Researcher: A phenylalanine just past the end of a helix marks this site on GemA, a protein from Nostocaceae. We have a 76-residue minibinder for it.

The target: MNTEEVAEKRRNLLARIHILKKDKEIDDATYRFLLQEYFQVDSAKDLSETDLEKFASALMTFRRVKSKVISGQNRLILILWGKLYEQGKTGSGSRQSLNRWIKRQTGVERMEWLDSSQKAKLIEALKAWVRRWKPDSN

The starting binder: MNREKIAKAMREGFKEYAGMEDENLQILFIQLGIADVIVKDFGLSAEEVYAKSEEIVKLIEEVFDEVKEEIEAEEQ

Backbone model:
Amino acid sequence: MNTEEVAEKRRNLLARIHILKKDKEIDDATYRFLLQEYFQVDSAKDLSETDLEKFASALMTFRRVKSKVISGQNRLILILWGKLYEQGKTGSGSRQSLNRWIKRQTGVERMEWLDSSQKAKLIEALKAWVRRWKPDSN
Amino acid sequence: MNREKIAKAMREGFKEYAGMEDENLQILFIQLGIADVIVKDFGLSAEEVYAKSEEIVKLIEEVFDEVKEEIEAEEQ
Repeated sequence: MNTEEVAEKRRNLLARIHILKKDKEIDDATYRFLLQEYFQVDSAKDLSETDLEKFASALMTFRRVKSKVISGQNRLILILWGKLYEQGKTGSGSRQSLNRWIKRQTGVERMEWLDSSQKAKLIEALKAWVRRWKPDSN
Repeated sequence: MNREKIAKAMREGFKEYAGMEDENLQILFIQLGIADVIVKDFGLSAEEVYAKSEEIVKLIEEVFDEVKEEIEAEEQ
């Protein structure tokens, strides 16, 4: 494949992504968020050919979810708690220590009794804690 | 097409993006992980995915239902 064929293939992929964005009703804010957070670029023009193929393929197979509930909040909470323990930021990664932390944050004794909004708040707090640079000791 | 690799990518996506408020954005991020399997492991171009998109979507939806049931069972 010569240089002109490669350039034409890239133009076709970019055009296809633009059409798919419109057809799947992905607004500009969502589109930019995807590029920045998943691909770490500001424009689809900056994607590799492989990432263009991947992006186009994801858009082609995307279907909006109306009646399906996606739940992984409990699992994500458990994973983030374990990451904090691995980072040395908590003394234990056990379910028991997690439940004590949850009770302190929410008053709720069991993770299973939290509603989705409460779990989302805990997930964001745990993610922020995982990302915080360890402060210097006194 | 290997259902197990798609299921694995889907489970990883559920873990990674479980806290997203926007369910459609969450699904888009999960779909990017599945597309990585399709492009890299199955070697399909975007043109081949386009030609097979209905078949691929049907498979993804079947796997989604299975993985959702697994996760719901674990949380009981």

How do they meet?

Modeller: The binder's second helix lies against that residue, Phe62, and the target's Leu34, Tyr38 and Lys54. Its third helix crosses target Met60 and Thr61. All structures here are predicted, and every verdict on binding is computed from them, not measured. Each step alters the parent, the best binder so far.

Researcher: Binder Gln31 touches target Phe62 and hydrogen-bonds to the backbone of Thr61. Say we make Gln31Tyr. Gain, loss or no real change?

Modeller: A predicted loss. Tyrosine rests against both target residues, but the hydrogen bond goes and the binder shifts. The ring probably cannot reproduce the amide's bonding geometry.

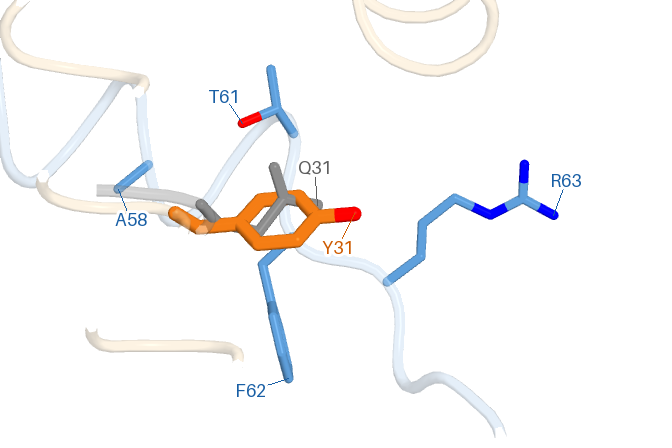
Gln31Tyr near target Thr61 and Phe62, with the old side chain gray, the new one orange and target residues blue. In every panel, a dashed line is a polar contact in that particular model; the description keeps to bonds found in a majority of the models.

Researcher: Binder Asp36 forms a salt bridge with target Lys54, Tyr50 touches target Met60, and Ile71 has no steady contact. Do Asp36Glu, Tyr50Phe and Ile71Val improve recognition?

Modeller: No, predicted recognition worsens. The salt bridge and Met60 contact survive, but contacts with target Arg63 and Arg64 disappear elsewhere. No one substitution can be blamed.

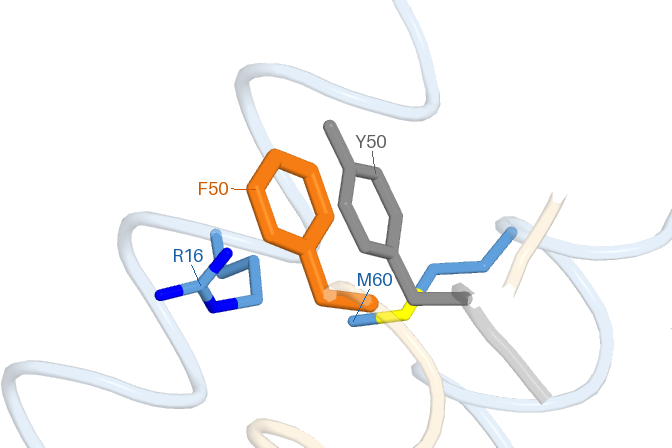
Tyr50Phe with target Arg16 and Met60.

Researcher: Binder Glu75 only grazes target Gly72 and Gln73. Is binding preserved with Glu75Asp?

Modeller: Yes, essentially preserved in the prediction. The shorter acid has no steady partner, and there was probably little to lose.

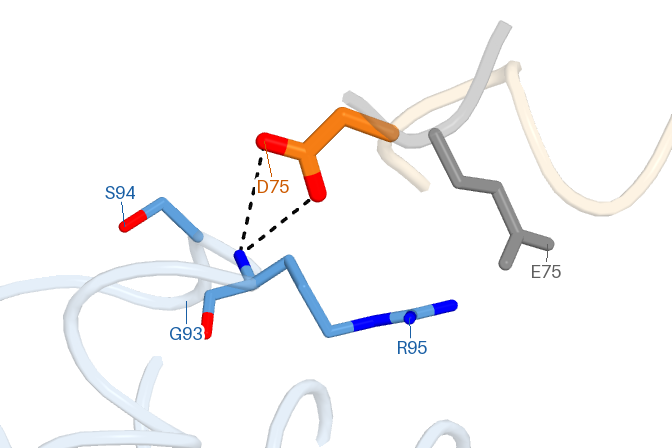
Glu75Asp with target Gly93, Ser94 and Arg95.

Researcher: Binder Ile27 lies against target Phe62, Val65 and Ile70, Lys58 has no steady contact, and Glu61 brushes target Arg63. Do Ile27Leu, Lys58Asp and Glu61Gln improve on the parent?

Modeller: Yes, a predicted improvement, and this becomes the parent. Leu27 keeps only Val65, Gln61 still brushes Arg63, and Asp58 forms a salt bridge with that arginine. The binder shifts, bringing its Tyr50 against target Arg16 and costing its Gln31 the backbone hydrogen bond. The new charge pair may help, but the credit belongs to the set.

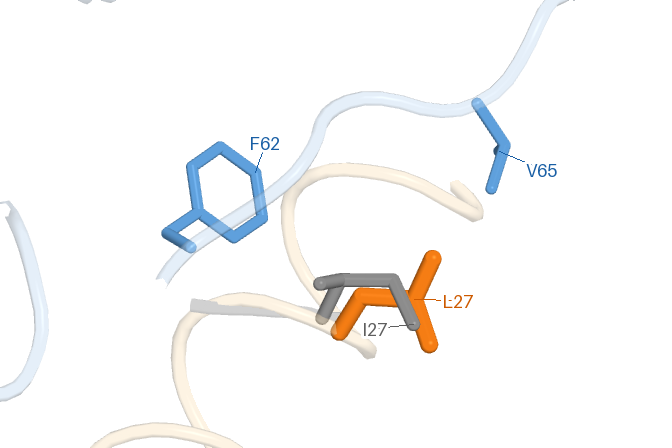
Ile27Leu with target Phe62 and Val65.

Researcher: Binder Leu28 nestles among target Ile26, Leu34 and Phe62. Is Leu28Tyr predicted to beat the parent?

Modeller: No, it is a long way behind. Tyrosine trades Ile26 for target Thr30, the binder moves, and its Asn24 loses hold of target Arg64 and Val65. A large ring with a polar tip seems to fit this greasy spot poorly.

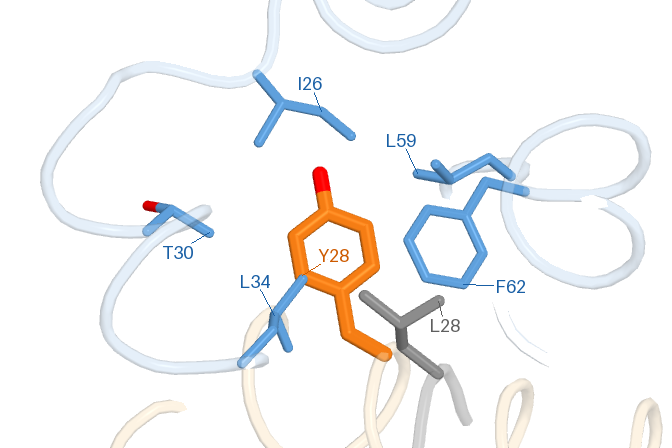
Leu28Tyr among target Ile26, Thr30, Leu34 and Phe62.

Researcher: Take Leu28Ser, Asp36Ser and Glu47Ile. The first two alter the residues facing target Phe62 and Lys54, while Glu47 has no steady contact. Is that favourable?

Modeller: No, it is predicted to be strongly unfavourable, and the binder has no reliable placement. Removing a nonpolar anchor and a salt bridge together could explain that.

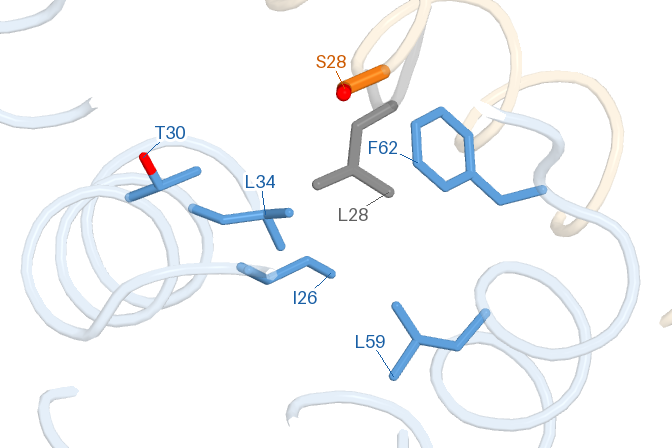
Leu28Ser, overlaid on the parent's pose, near target Ile26, Leu34 and Phe62.

Researcher: Binder Gln31 now touches target Ala58, Thr61 and Phe62 and hydrogen-bonds to Thr61. Glu21 and Lys40 lack steady partners. Gain, loss or no change from Glu21Lys, Gln31Met and Lys40Met?

Modeller: A large predicted loss, again with no trustworthy pose. Methionine cannot replace the amide's hydrogen bond, which makes it a suspect, though two charges change as well.

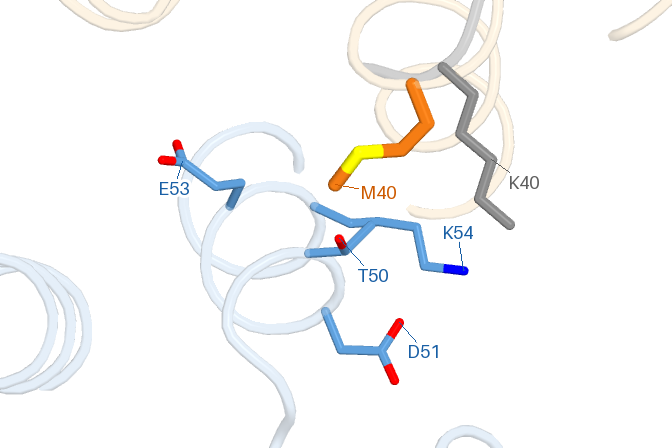
Lys40Met, overlaid on the parent's pose, near target Glu53 and Lys54.

Researcher: Binder Asp22 has no steady contact, Leu25 touches target Phe33, and Gln31 bonds to target Thr61. Do Asp22Trp, Leu25Val and Gln31Glu improve recognition?

Modeller: No, predicted recognition is much worse. Trp22 reaches target Ile70 and Ser71, Val25 keeps Phe33, and Glu31 still bonds to Thr61. But the binder shifts and its Asp58 parts from target Arg63. The new contacts apparently cannot offset the disturbance.

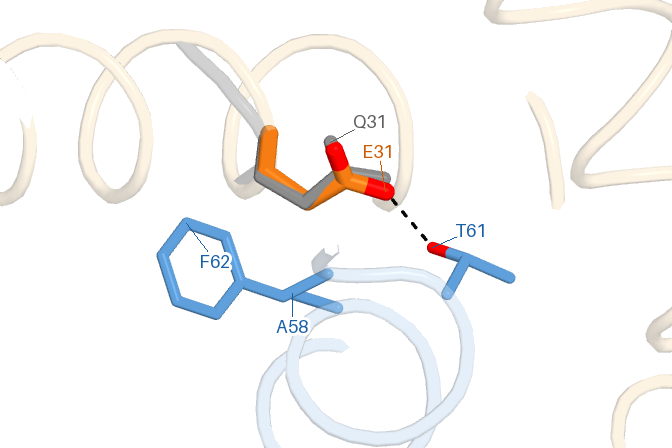
Gln31Glu with target Ala58, Thr61 and Phe62.

Researcher: Binder Ile60 rests against target Thr61. Is binding preserved with Ile60Asn?

Modeller: No, predicted binding falls sharply. Asparagine hardly reaches Thr61, and a new salt bridge from binder Glu21 to target Arg95 does not compensate. So small a lost contact hardly explains the drop; isoleucine may also support the binder's own fold.

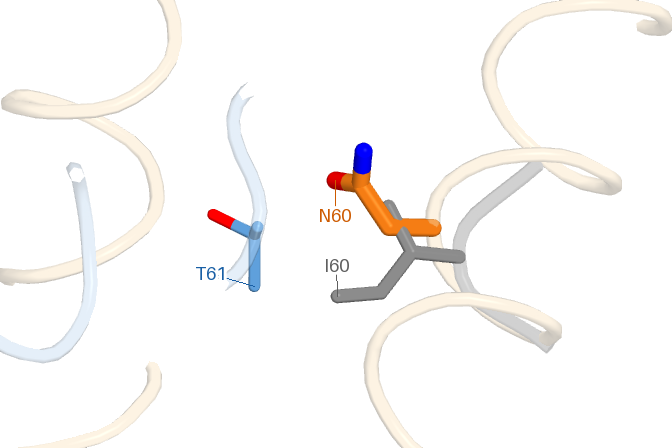
Ile60Asn beside target Thr61.

Researcher: Binder Val39 touches target Glu53. Is Val39Leu an improvement on the parent?

Modeller: Yes, a predicted improvement, and it is carried forward. Leucine also reaches target Lys54 and Ser57. Binder Gln31 regains its bond to the Thr61 backbone, while Ala46 swaps a hydrogen bond to Glu53 for simple contact. The longer side chain probably covers the carbon stretches of these polar residues better.

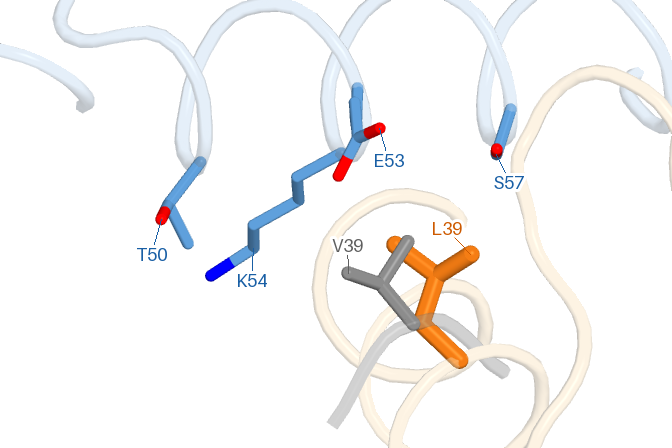
Val39Leu with target Glu53, Lys54 and Ser57.

Researcher: Binder Leu28 meets target Ile26, Leu34 and Phe62. Leu32 meets target Tyr38, Phe39, Lys54, Phe55 and Ala58, and Ala35 lies against Lys54, Ser57 and Ala58. Are Leu28Glu, Leu32Phe and Ala35Gln predicted to beat the parent?

Modeller: No, they fall far behind, with no dependable pose. A charge in a nonpolar pocket and extra bulk at close quarters are both plausible causes.

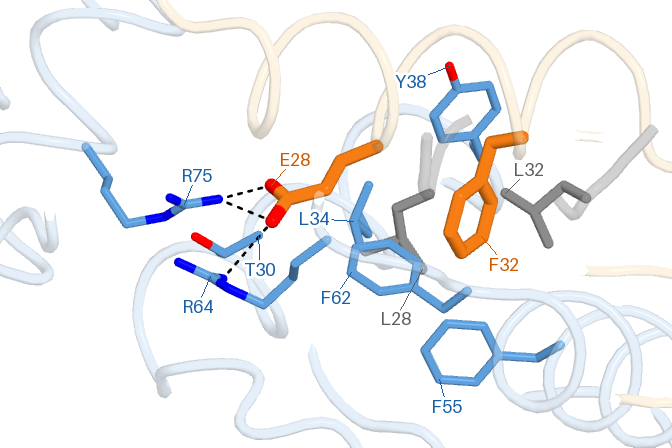
Leu32Phe and Leu28Glu with target Leu34, Tyr38, Phe55 and Phe62.

Researcher: Is Leu32Glu alone favourable, where leucine sits among the target's Tyr38, Phe39 and Phe55?

Modeller: No, the prediction is strongly unfavourable and gives no convincing placement. Burying a carboxylate among aromatic rings is probably too costly, even with target Lys54 nearby.

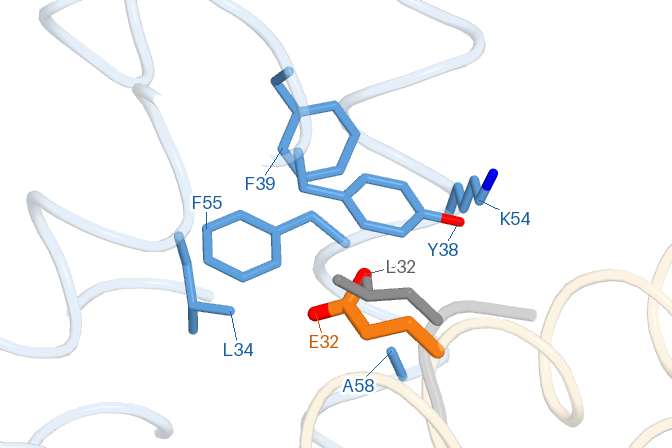
Leu32Glu, overlaid on the parent's pose, among target Tyr38, Phe39, Lys54 and Phe55.

Researcher: Binder Phe29 covers target Phe33, Leu34, Glu37 and Tyr38, Asp36 pairs with target Lys54, and Gln61 skims target Arg63. Gain, loss or no change from Phe29Leu, Asp36Trp and Gln61His?

Modeller: A large predicted loss. Leu29 gives up Glu37 but gains a backbone hydrogen bond to Tyr38. Trp36 touches target Tyr38, Phe39 and Lys54 without the salt bridge, and His61 settles against Arg63. The binder shifts, and its Gln31 loses packing. The missing charge pair may matter, but it is not isolated.

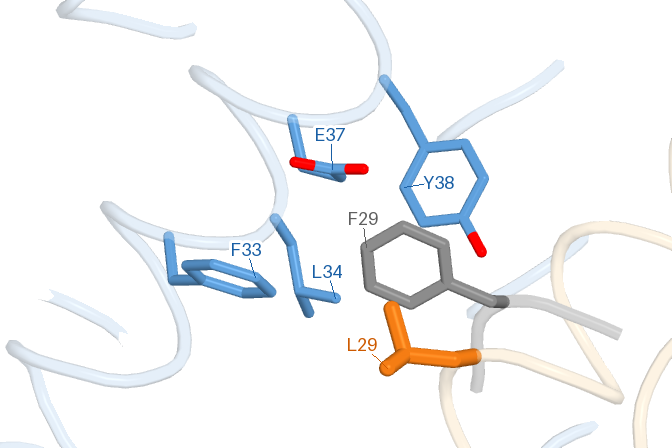
Phe29Leu with target Phe33, Leu34, Glu37 and Tyr38.

Researcher: Back to binder Leu28, between target Ile26, Leu34 and Phe62. Does Leu28Phe improve recognition?

Modeller: No, predicted recognition worsens. The ring leaves Ile26 and reaches target Phe55, Ala58 and Leu59, while binder Asn24 and Gln31 lose contacts. As with tyrosine, the bulk seems to unsettle its neighbours, so being hydrophobic is not enough.

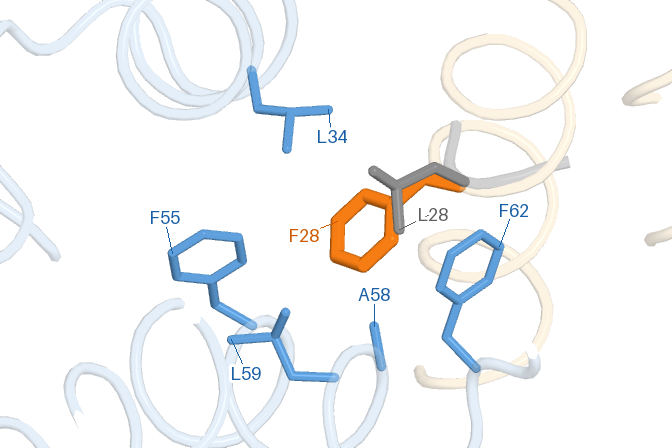
Leu28Phe among target Leu34, Phe55, Ala58, Leu59 and Phe62.

Researcher: Binder Leu27 touches target Val65, Phe29 covers the target's Phe33 to Tyr38 patch, and Gln31 bonds to target Thr61, including its backbone. Is binding preserved with Leu27Val, Phe29Leu and Gln31Glu?

Modeller: No, predicted binding is reduced. In a shifted pose, Val27 moves to target Phe62, Leu29 keeps only Leu34 and Tyr38, and Glu31 loses the backbone bond. Both the smaller side chains and the lost amide could contribute.

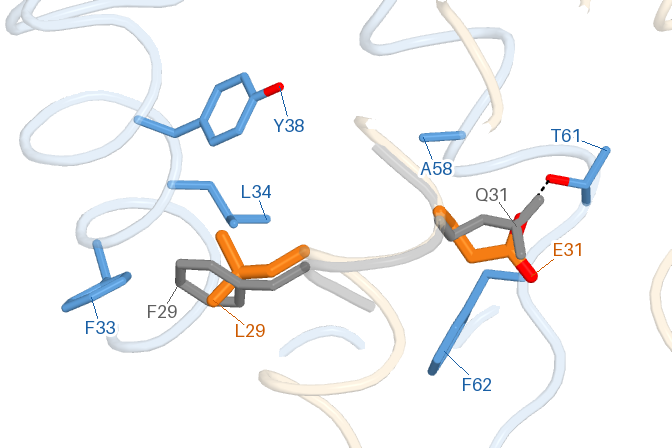
Gln31Glu and Phe29Leu with target Phe33, Tyr38, Thr61 and Phe62.

Researcher: Binder Tyr50 lies against target Arg16 and Met60. Is Tyr50Phe by itself an improvement?

Modeller: No, it is predicted to be on par, so the parent stays. Phenylalanine keeps both and adds target Leu13 and Ala56, while the pose shifts and binder Gln31 loses its backbone bond. The hydroxyl looks dispensable here.

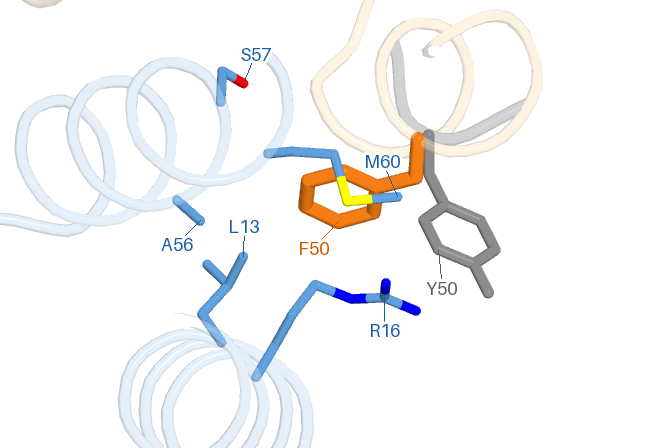
Tyr50Phe with target Leu13, Arg16, Ala56 and Met60.

Researcher: Binder Tyr17 grazes target Tyr38, Glu21 has no steady partner, and Leu39 covers target Glu53, Lys54 and Ser57. Are Tyr17Phe, Glu21Asp and Leu39Lys predicted to beat the parent?

Modeller: No, they are a step backward. Phe17 has no steady contact, and Asp21 touches target Ile70. Lys39 forms a salt bridge with Glu53 but loses leucine's packing. An exposed charge pair may be worth less than that cover, though the other substitutions could contribute.

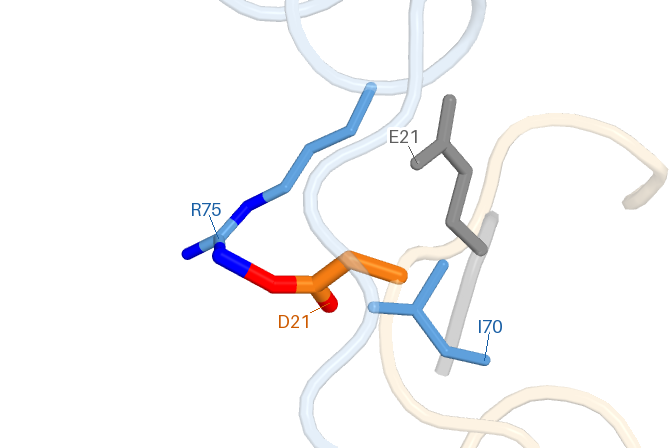
Glu21Asp with target Ile70 and Arg75.

Researcher: Binder Glu21 lacks a steady partner, Asp36 pairs with target Lys54, and Ala46 touches target Glu53. Are Glu21Ile, Asp36Glu and Ala46Pro favourable?

Modeller: They are neutral in the prediction. Ile21 just brushes target Leu78 and Gly93, Glu36 keeps the salt bridge, and Pro46 still touches Glu53. The main interactions persist, which probably explains it.

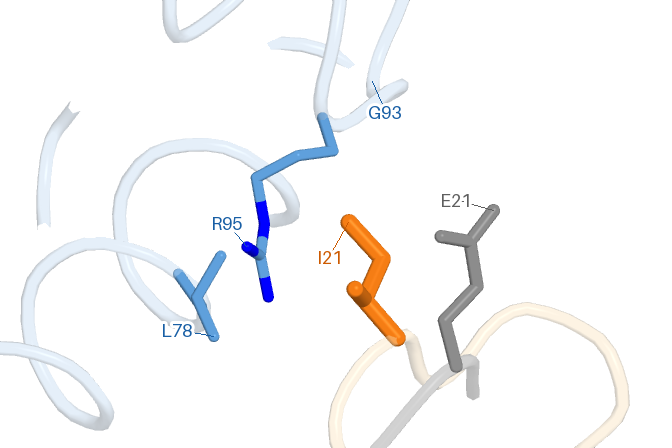
Glu21Ile with target Leu78, Gly93 and Arg95.

Researcher: Which design comes out best overall?

Modeller: The one carrying Ile27Leu, Val39Leu, Lys58Asp and Glu61Gln. It is predicted to bind better than the starting design, with a confidently modelled interface.

Its sequence: MNREKIAKAMREGFKEYAGMEDENLQLLFIQLGIADVILKDFGLSAEEVYAKSEEIVDLIQEVFDEVKEEIEAEEQ

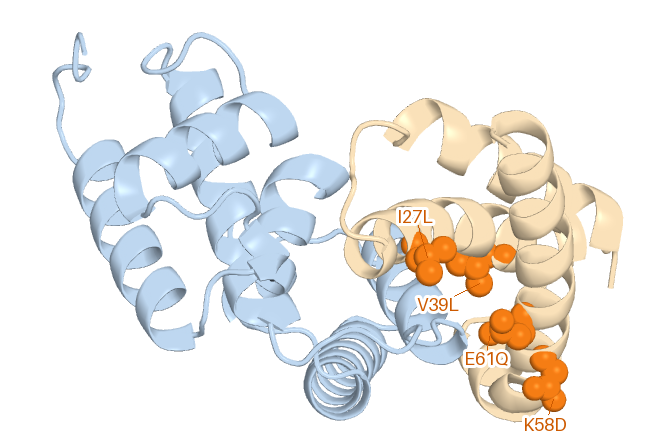
The final complex, with the target pale blue, the binder pale orange and side chains that differ from the start as orange spheres.

Researcher: So what does this target want from a binder?

Modeller: The predictions favour a nonpolar core on the second helix, with Leu28 against target Ile26, Leu34 and Phe62, and Leu32 among target Tyr38, Phe39 and Phe55. Binder Leu39 extends that packing over target Glu53, Lys54 and Ser57, and Gln31 supplies an amide for target Thr61. On the third helix, they favour keeping Ile60 and accept either Tyr or Phe at 50.

Other preferences are less certain because they come from combined substitutions: Phe29 over target Phe33 and Tyr38, a small residue at 35, an acid at 36 for target Lys54, and Asp58 for target Arg63.

The predictions argue against aromatic rings at 28 and 31, charge in the leucine core, and asparagine at 60. Extra contacts are a poor bargain when they come at the expense of those already holding the binder in place.